Designing a minibinder against a DUF1569 domain-containing protein

Target, from Bacteroidota: MKLKNLFDPFVRQEIIDRINKLSPHSQPQWGKMNVAQMLAHLQMPMGSAQGVHNLPRTLFGRIVGPFAKSIFYGDKPFKRNLPTDPSFVMTSTDKDFEKERQELITMIYDFKEENIVNKTHPFFGKLTNEQWSMGTWKHLDHHLQQFGV

Starting binder, 92 residues: SLSPAVRAAIERLLRRVARRARRELSPDEKAELRRIVERRLRALGLEPEEFPVIEDITGPAGPSDDADEADDRKALAEGPDGDAVELFVLPV

Folding the sequences together gives this model.
Amino acid sequence: MKLKNLFDPFVRQEIIDRINKLSPHSQPQWGKMNVAQMLAHLQMPMGSAQGVHNLPRTLFGRIVGPFAKSIFYGDKPFKRNLPTDPSFVMTSTDKDFEKERQELITMIYDFKEENIVNKTHPFFGKLTNEQWSMGTWKHLDHHLQQFGV
Amino acid sequence: SLSPAVRAAIERLLRRVARRARRELSPDEKAELRRIVERRLRALGLEPEEFPVIEDITGPAGPSDDADEADDRKALAEGPDGDAVELFVLPV
């Protein structure tokens, strides 16, 4: 697939426009997350990169993540139903769709190279700014497709 | 069920995991990593006994633990090992 540069404001706006097509009743085409859980899930690595969240690396990610970095930023699409790192697993059913949508939109709007203050991905380890941009776009695109947008 | 090629790729991945764990982890962390690996194998329908290399995570030091840089440069997401990496790394 052709990855897009999320530091490009046109690319960020395209993603935001897709998010705004979601509703509280949007249904996943695969996986177990509801739409509000998916919106919250997308915030976790982005918030870590921007210094909004402090997500410690898991033991498994410390050992395996460096071997697997290209899964994140490579041009091969994520496999559907690919599970996430346990620290990103959404188990709460009380997520508020409108709150999570707005918080994610704010994080995407602020996803600029100067705002990436922690380049260590919680699972994959240290990434360049380019790898953060490409991999984060791919992650957003994957879950938006999961919900038909 | 998993193909023999995927099983072999998981074995190769586990050898790399064991080498890195022996170099970098405390005894308590090695024991926890072994439990995590066993859980992920069972989630794939595999038994830990099929992969004796798991003992190397917590066992005596191997012949060489200096291969991590070369392994990191490999495009593990490409080719047969790439499929196993995706399947095993994130099975939950």
């Amino acid at each position: 697939m052709k990855l897009k540069n999320l530091f490009d404001p046109f690319v960020r706006q395209e993603i935001i426009d897709r998010i705004n097509k979601l509703s509280p009743h949007s249904q996943p085409q695969w996986g177990k997350m509801n739409v509000a859980q998916m919106l919250a899930h997308l915030q976790m690595p982005m918030g870590s990169a921007q210094g909004v969240h402090n997500l410690p690396r898991t033991l498994f990610g410390r050992i395996v993540g460096p071997f697997a970095k290209s899964i994140f930023y490579g041009d091969k699409p994520f496999k559907r139903n690919l599970p996430t790192d346990p620290s990103f697993v959404m188990t709460s059913t009380d997520k508020d769709f409108e709150k999570e949508r707005q918080e994610l939109i704010t994080m995407i709007y602020d996803f600029k190279e100067e705002n990436i203050v922690n380049k260590t991905h919680p699972f994959f380890g240290k990434l360049t700014n380019e790898q953060w941009s490409m991999g984060t776009w791919k992650h957003l695109d994957h879950h938006l497709q999961q919900f038909g947008v | 069920s998993l193909s023999p090629a995927v099983r072999a790729a998981i074995e190769r991945l586990l050898r790399r995991v064991a080498r890195r764990a022996r170099r970098e982890l405390s005894p308590d962390e090695k024991a926890e990593l072994r439990r995590i690996v066993e859980r992920r194998l069972r989630a794939l329908g595999l038994e830990p006994e099929e992969f004796p290399v798991i003992e190397d995570i917590t066992g005596p030091a191997g012949p060489s633990d200096d291969a991590d840089e070369a392994d990191d440069r490999k495009a593990l997401a490409e080719g047969p090992d790439g499929d196993a990496v995706e399947l095993f790394v994130l099975p939950v």

The site includes a largely hydrophobic helical stretch of the target, with L59, F60, I63 and F67, and a loop carrying K76, K79, L82 and P83. The binder initially meets the former mainly with helices 1 and 2, and the latter with helix 4 and its tail. All structures and binding outcomes here come from a prediction model, not from measurement. Each design is made from, and compared with, the best one so far, called the baseline. Mutations are always in the binder.

1. What happens when A21F in helix 1 joins E86D and V89I in helix 4?

Predicted binding is far weaker. F21 gains packing on target I63 and F67, but the shorter D86 loses packing on target K79 and L82, despite keeping its salt bridge to K76. I89 loses target F123. Binder R20, L25 and L33 also give up contacts, so the added bulk may disturb the fit, though no single mutation can be blamed.

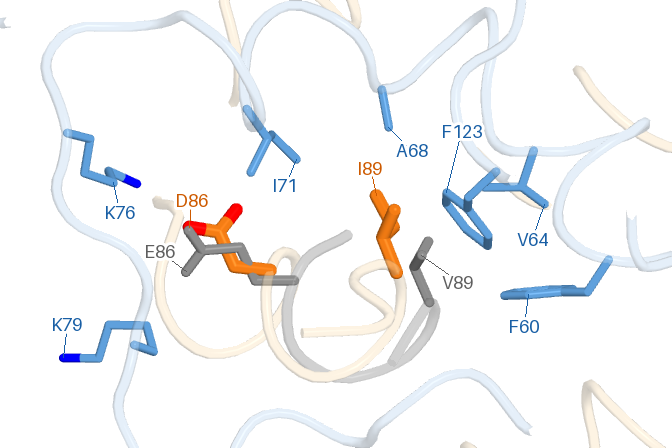
E86D and V89I near target I71, K76, K79 and F123, with old side chains gray, new ones orange and target residues blue. Throughout, dashed lines are the polar contacts of just the one model drawn; the text goes by what most predictions agree on, which may be fewer bonds.

2. How does R20Y, in helix 1, fare?

It ranks lower. Tyrosine rests on target I63 just as arginine does, while binder L33 loses target L59 and binder L87 gains target L82. A rigid ring may suit this spot less than a flexible, charged chain, but the contacts give no clear cause.

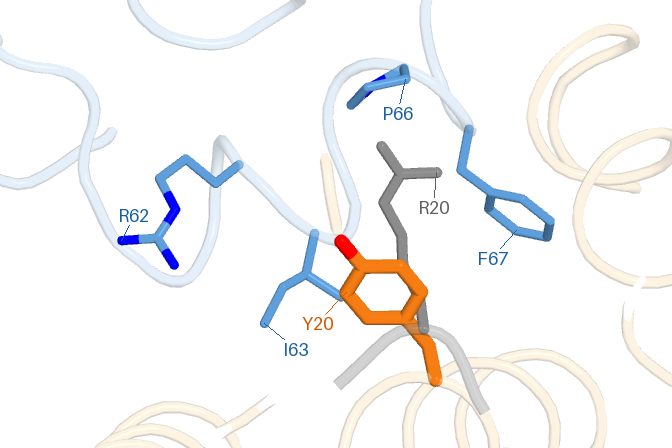
R20Y beside target R62, I63, P66 and F67.

3. What comes of E32D in helix 2, D83Y in helix 4 and V92L at the C-terminus?

The ranking is about the same, so the baseline stays. The shorter D32 only grazes target L59. Y83 trades a salt bridge with target K76 for packing on K79, and position 92 touches the target lightly with either side chain. These changes may each matter little, or they may cancel.

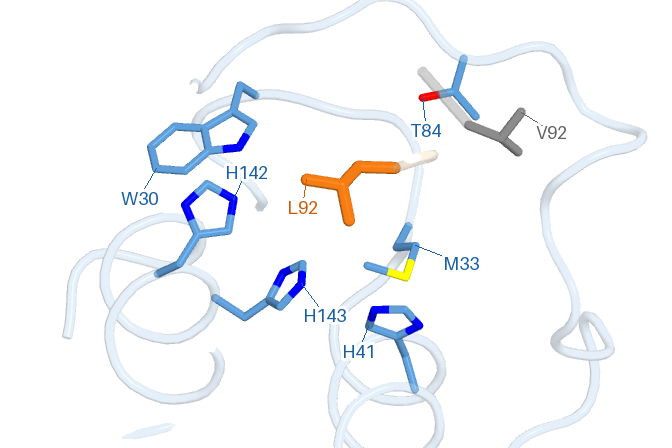
V92L near target H41, T84 and H143, with the old binder laid onto the new pose.

4. How does the binder respond to R20P in helix 1, with L76Y and A77W in the loop before helix 4?

This design is far inferior by the score. In the baseline, R20 lies against target I63 and L76 against target F67; now the model cannot place the binder reliably, so there are no new contacts to read. Proline lacks the backbone NH that a helix needs, making it a plausible culprit, but the two new aromatic residues could also contribute.

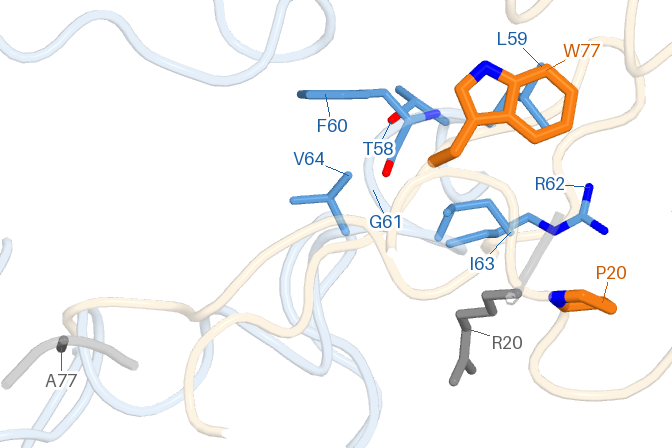
R20P and A77W laid onto the earlier design's pose, with target T58 through V64.

5. What does the loop mutation L76A do alone?

Predicted binding is essentially unchanged, and the mutation is not kept. Leucine packs on target F67, whereas alanine hardly reaches it. This contact appears dispensable, a reminder that touching the target does not make a side chain important.

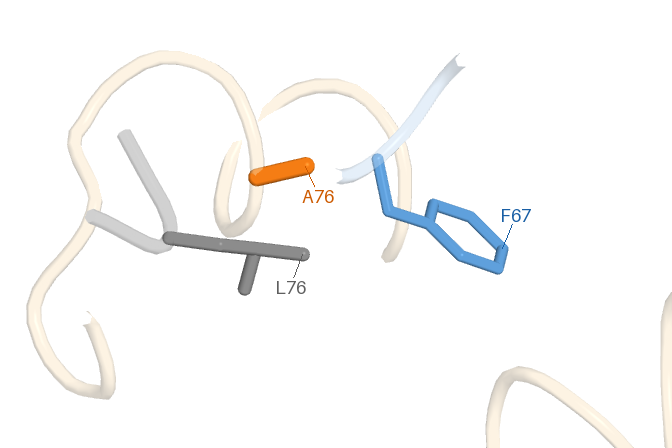
L76A beside target F67.

6. What is the effect of V6L in helix 1 together with A75V in the loop?

The pair is predicted to bind better and becomes the baseline. Position 6 has no lasting contact with the target before or after. Position 75 goes from none to packing on target F67, a natural partner for valine's methyl groups. Binder E86 and V89 also add contacts. V75 is the likelier contributor, although it is not tested alone.

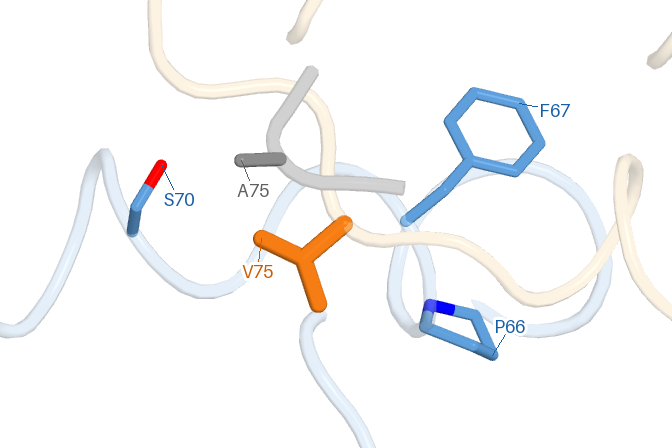
A75V near target P66, F67 and S70, with the old binder laid onto the new pose.

7. Where do V37H in helix 2 and V75Y in the loop leave the design?

It ranks far lower. H37 packs on target F60, which valine only brushes, but Y75 loses its hold on target F67 and the binder shifts. Binder L76 loses a backbone hydrogen bond to F67, and binder V17 leaves target I63. Tyrosine may be too large here, or histidine may sit poorly in hydrophobic surroundings.

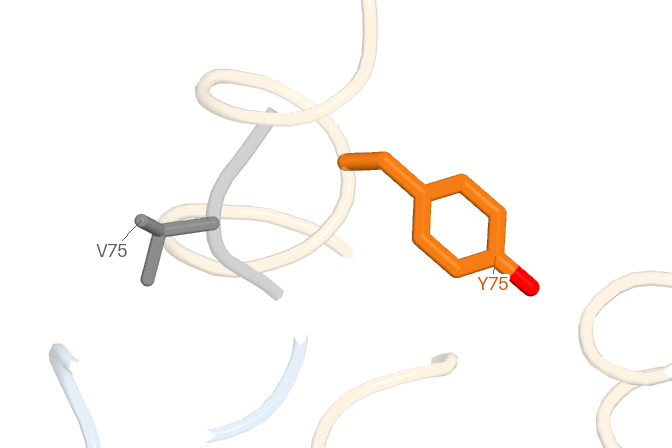
V75Y, with the old binder laid onto the new pose and no target residue near enough to draw.

8. What follows from R20M in helix 1, L25A in the next loop and E32R in helix 2?

Together they are predicted to destabilize the complex. M20 still packs on target I63 and F67, but cannot donate the hydrogen bond that R20 now makes to the I63 backbone. A25 gives up leucine's packing on target L59 and I63, while R32 keeps touching L59. Binder V17 and L33 lose contacts too, suggesting a loosened hydrophobic cluster.

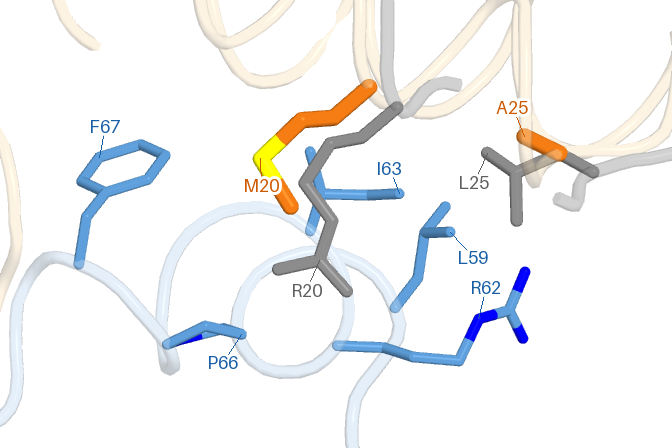
R20M and L25A near target L59, R62, I63 and F67.

9. How do L76D and E78D in the loop, plus L90G in the tail, change the picture?

Predicted binding is stronger, and all three carry forward. This is despite D76 leaving target F67 and G90 surrendering packing on target P83, T84, D85 and F123. D78 comes just within reach of target K76. Meanwhile helix 2 gains ground: binder I36, R40 and L44 pack on target L59, D85 and P83, respectively. Removing L90's side chain may let that helix settle closer, though the mutations are not separated.

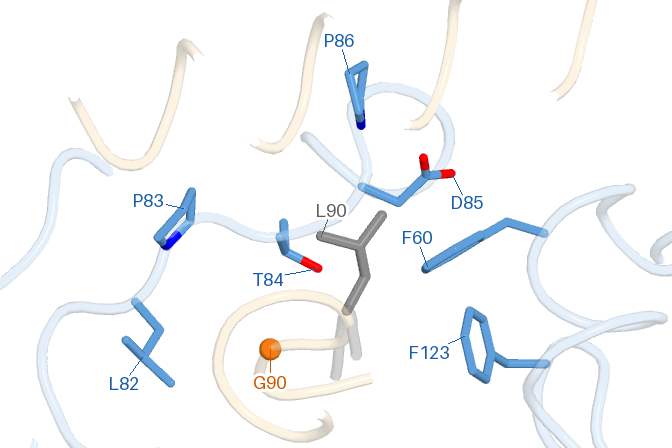
L90G near target L82, P83, T84, D85 and F123.

10. Does L44I, in helix 2, make a difference?

The design ranks about level with the baseline and is set aside. Both isomers pack on target P83, which seems indifferent to where the side chain branches. Binder V75 loses its packing on target F67 with no evident cost.

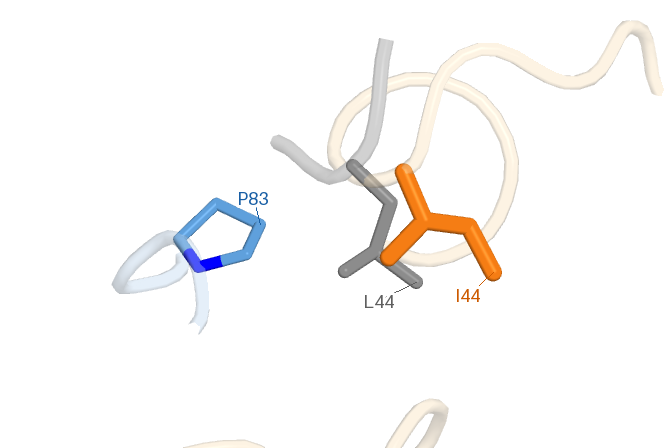
L44I beside target P83.

11. What about V75L in the loop, D83R in helix 4 and V92S at the C-terminus?

This combination is predicted to bind worse. L75 lacks the backbone hydrogen bonds that V75 makes to target F67 and S70. R83 replaces salt bridges to target K76 and K79 with a like charge that they would be expected to repel. S92 gains a backbone hydrogen bond to target H139 but loses packing on target F88, F123 and F124. Any of these losses could matter.

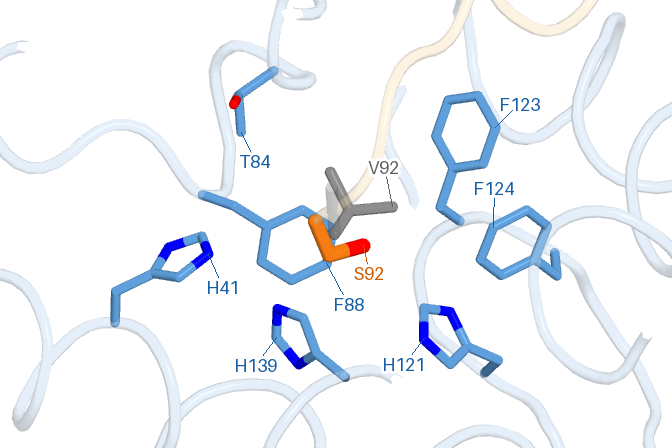
V92S near target F88, F123, F124 and H139.

12. How does the design fare with L13E in helix 1, E29D in helix 2 and A77M in the loop?

Predicted binding is much weaker. L13 packs on target F67, while the charged E13 makes no steady contact. D29 preserves the salt bridge to target R62, and M77 adds packing on target I71, but binder V75 loses its backbone hydrogen bonds. A poorer fit around F67 is a reasonable, unproven explanation.

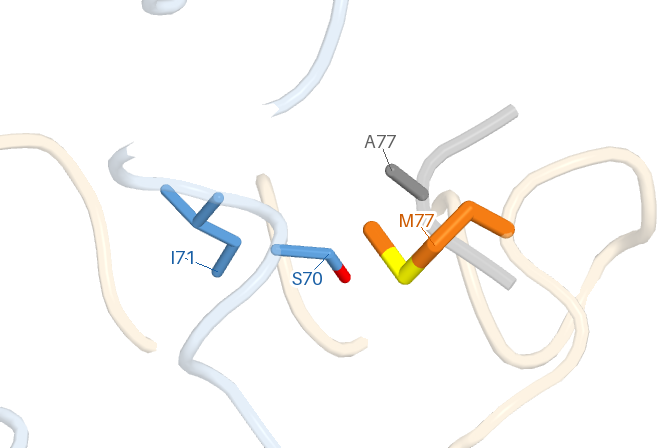
A77M beside target S70 and I71.

13. What happens with R16Y, in helix 1?

It is inferior by the score. Tyrosine packs on target F67, as arginine does, but neighboring binder R20 loses its own packing there. Binder I36 and R40 also lose contacts, while V85 gains some. The new ring may displace useful interactions more than it adds to them.

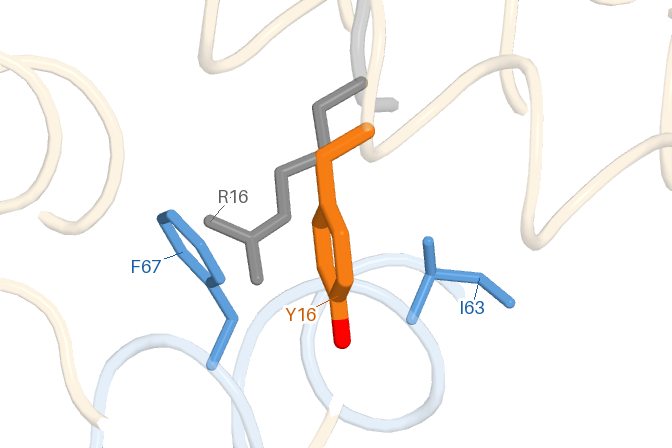
R16Y beside target I63 and F67.

14. And R16W, at the same position?

This design also ranks lower. Tryptophan reaches target I63 as well as F67, yet binder R20 loses its hydrogen bond to I63 and its packing on F67, and binder V75 loses its backbone bond to F67. Both aromatic replacements cost R20 its contact with F67, suggesting that arginine's slender chain leaves room that rings do not.

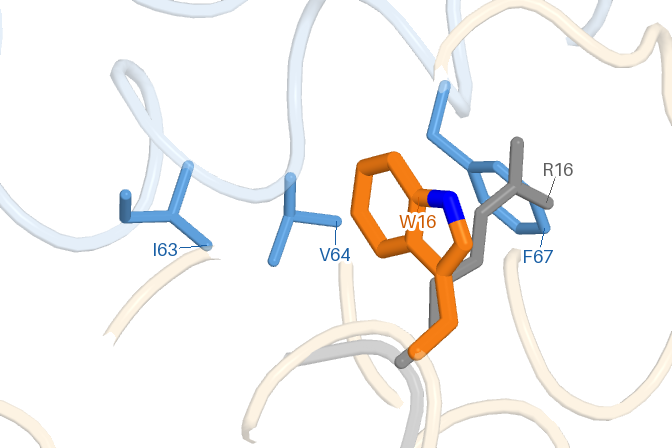
R16W beside target I63, V64 and F67.

15. What does L44F do in helix 2?

The predicted outcome is much the same, and leucine stays. Phenylalanine only skims target P83, where leucine packs against it, and other contacts are exchanged around the interface. Together with L44I, this suggests that the position tolerates different hydrophobic shapes.

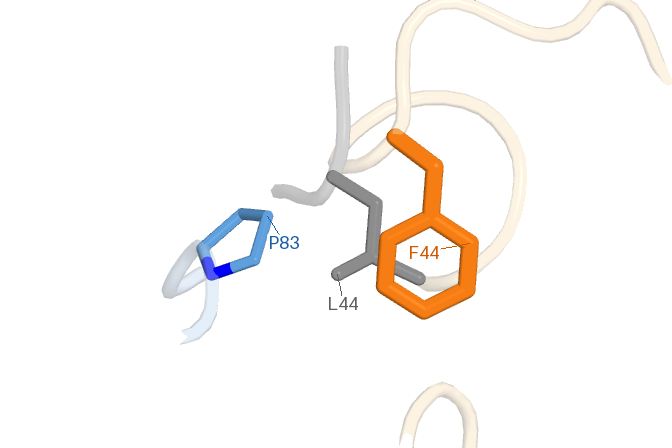
L44F beside target P83.

16. What is the result of K74V, in the loop?

It is predicted to stabilize the complex and becomes the baseline. Lysine merely brushes the target helix, whereas valine packs on target F67, K69 and S70. Binder A77 and V85 gain packing nearby, although V75 loses its own on F67. A compact, uncharged side chain probably fits better here, and it removes a positive charge near target K69.

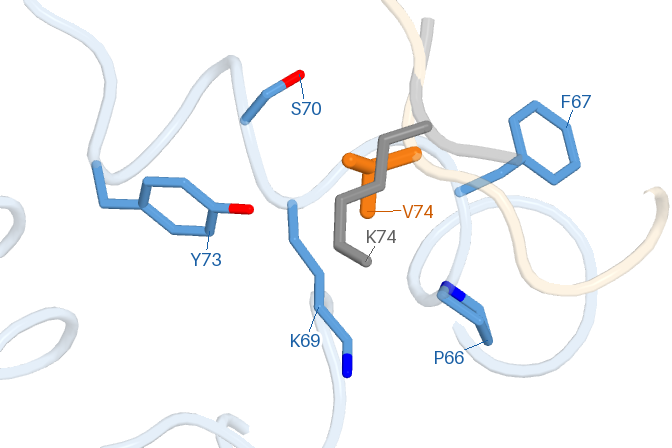
K74V near target F67, K69, S70 and Y73.

17. How do I36T in helix 2 and D71Y in the loop compare with the baseline?

They rank about equally with it and are not adopted. Threonine, branched like isoleucine, keeps the packing on target F60. Tyrosine at 71 only grazes target F67, as aspartate does. Binder V74 loses F67 and binder R20 gains target P66, with little net effect.

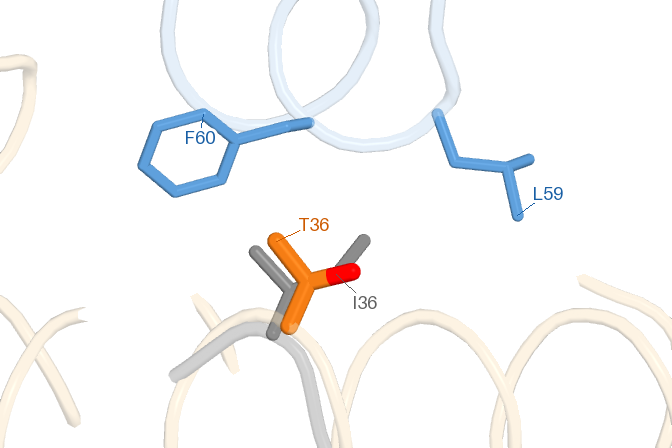
I36T beside target L59 and F60.

The best design overall is design 16, which carries V6L, K74V, A75V, L76D, E78D and L90G. It ranks far higher than the start, and its interface is modelled with confidence.

Final sequence: SLSPALRAAIERLLRRVARRARRELSPDEKAELRRIVERRLRALGLEPEEFPVIEDITGPAGPSDDADEADDRVVDADGPDGDAVELFVGPV

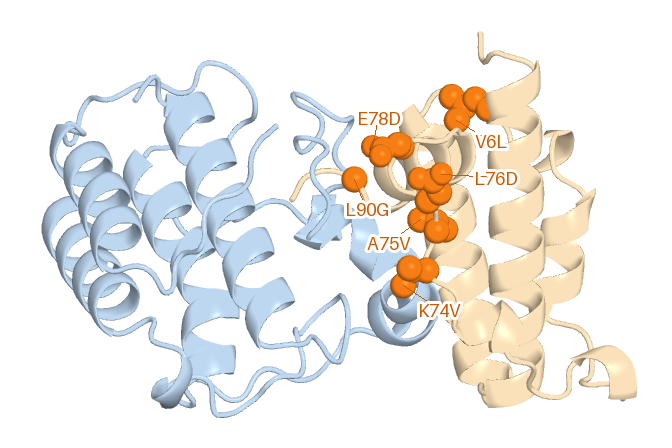
The final complex, with the target pale blue, the binder pale orange and side chains that differ from the start as orange spheres.

The predictions favor a binder that covers target L59, F60, I63 and F67 with hydrophobic side chains, here binder L13, V17, L25, L33 and F88. Beside these, they favor arginine at binder positions 16 and 20, where it can pack with its long chain and, at 20, hydrogen-bond to the target backbone. Compact valines suit loop positions 74 and 75: V74 packs on the target helix, while the backbone of V75 bonds to target F67 and S70.

Around this patch, the favored design pairs opposite charges: binder E29 with target R62, binder D83 with target K76 and K79, and binder R39 with target D85. Its tail has glycine at 90, with P91 against the target loop and the V92 backbone bonded to target histidines. Binder positions 36, 44 and 76 appear more forgiving.

The predictions most clearly disfavor tyrosine at binder position 16 or 20 and tryptophan at 16. With less certainty, because these come only in combination, they argue against proline within helix 1, a charge at 13, a trimmed side chain at 25, larger residues at 75 and a positive charge at 83.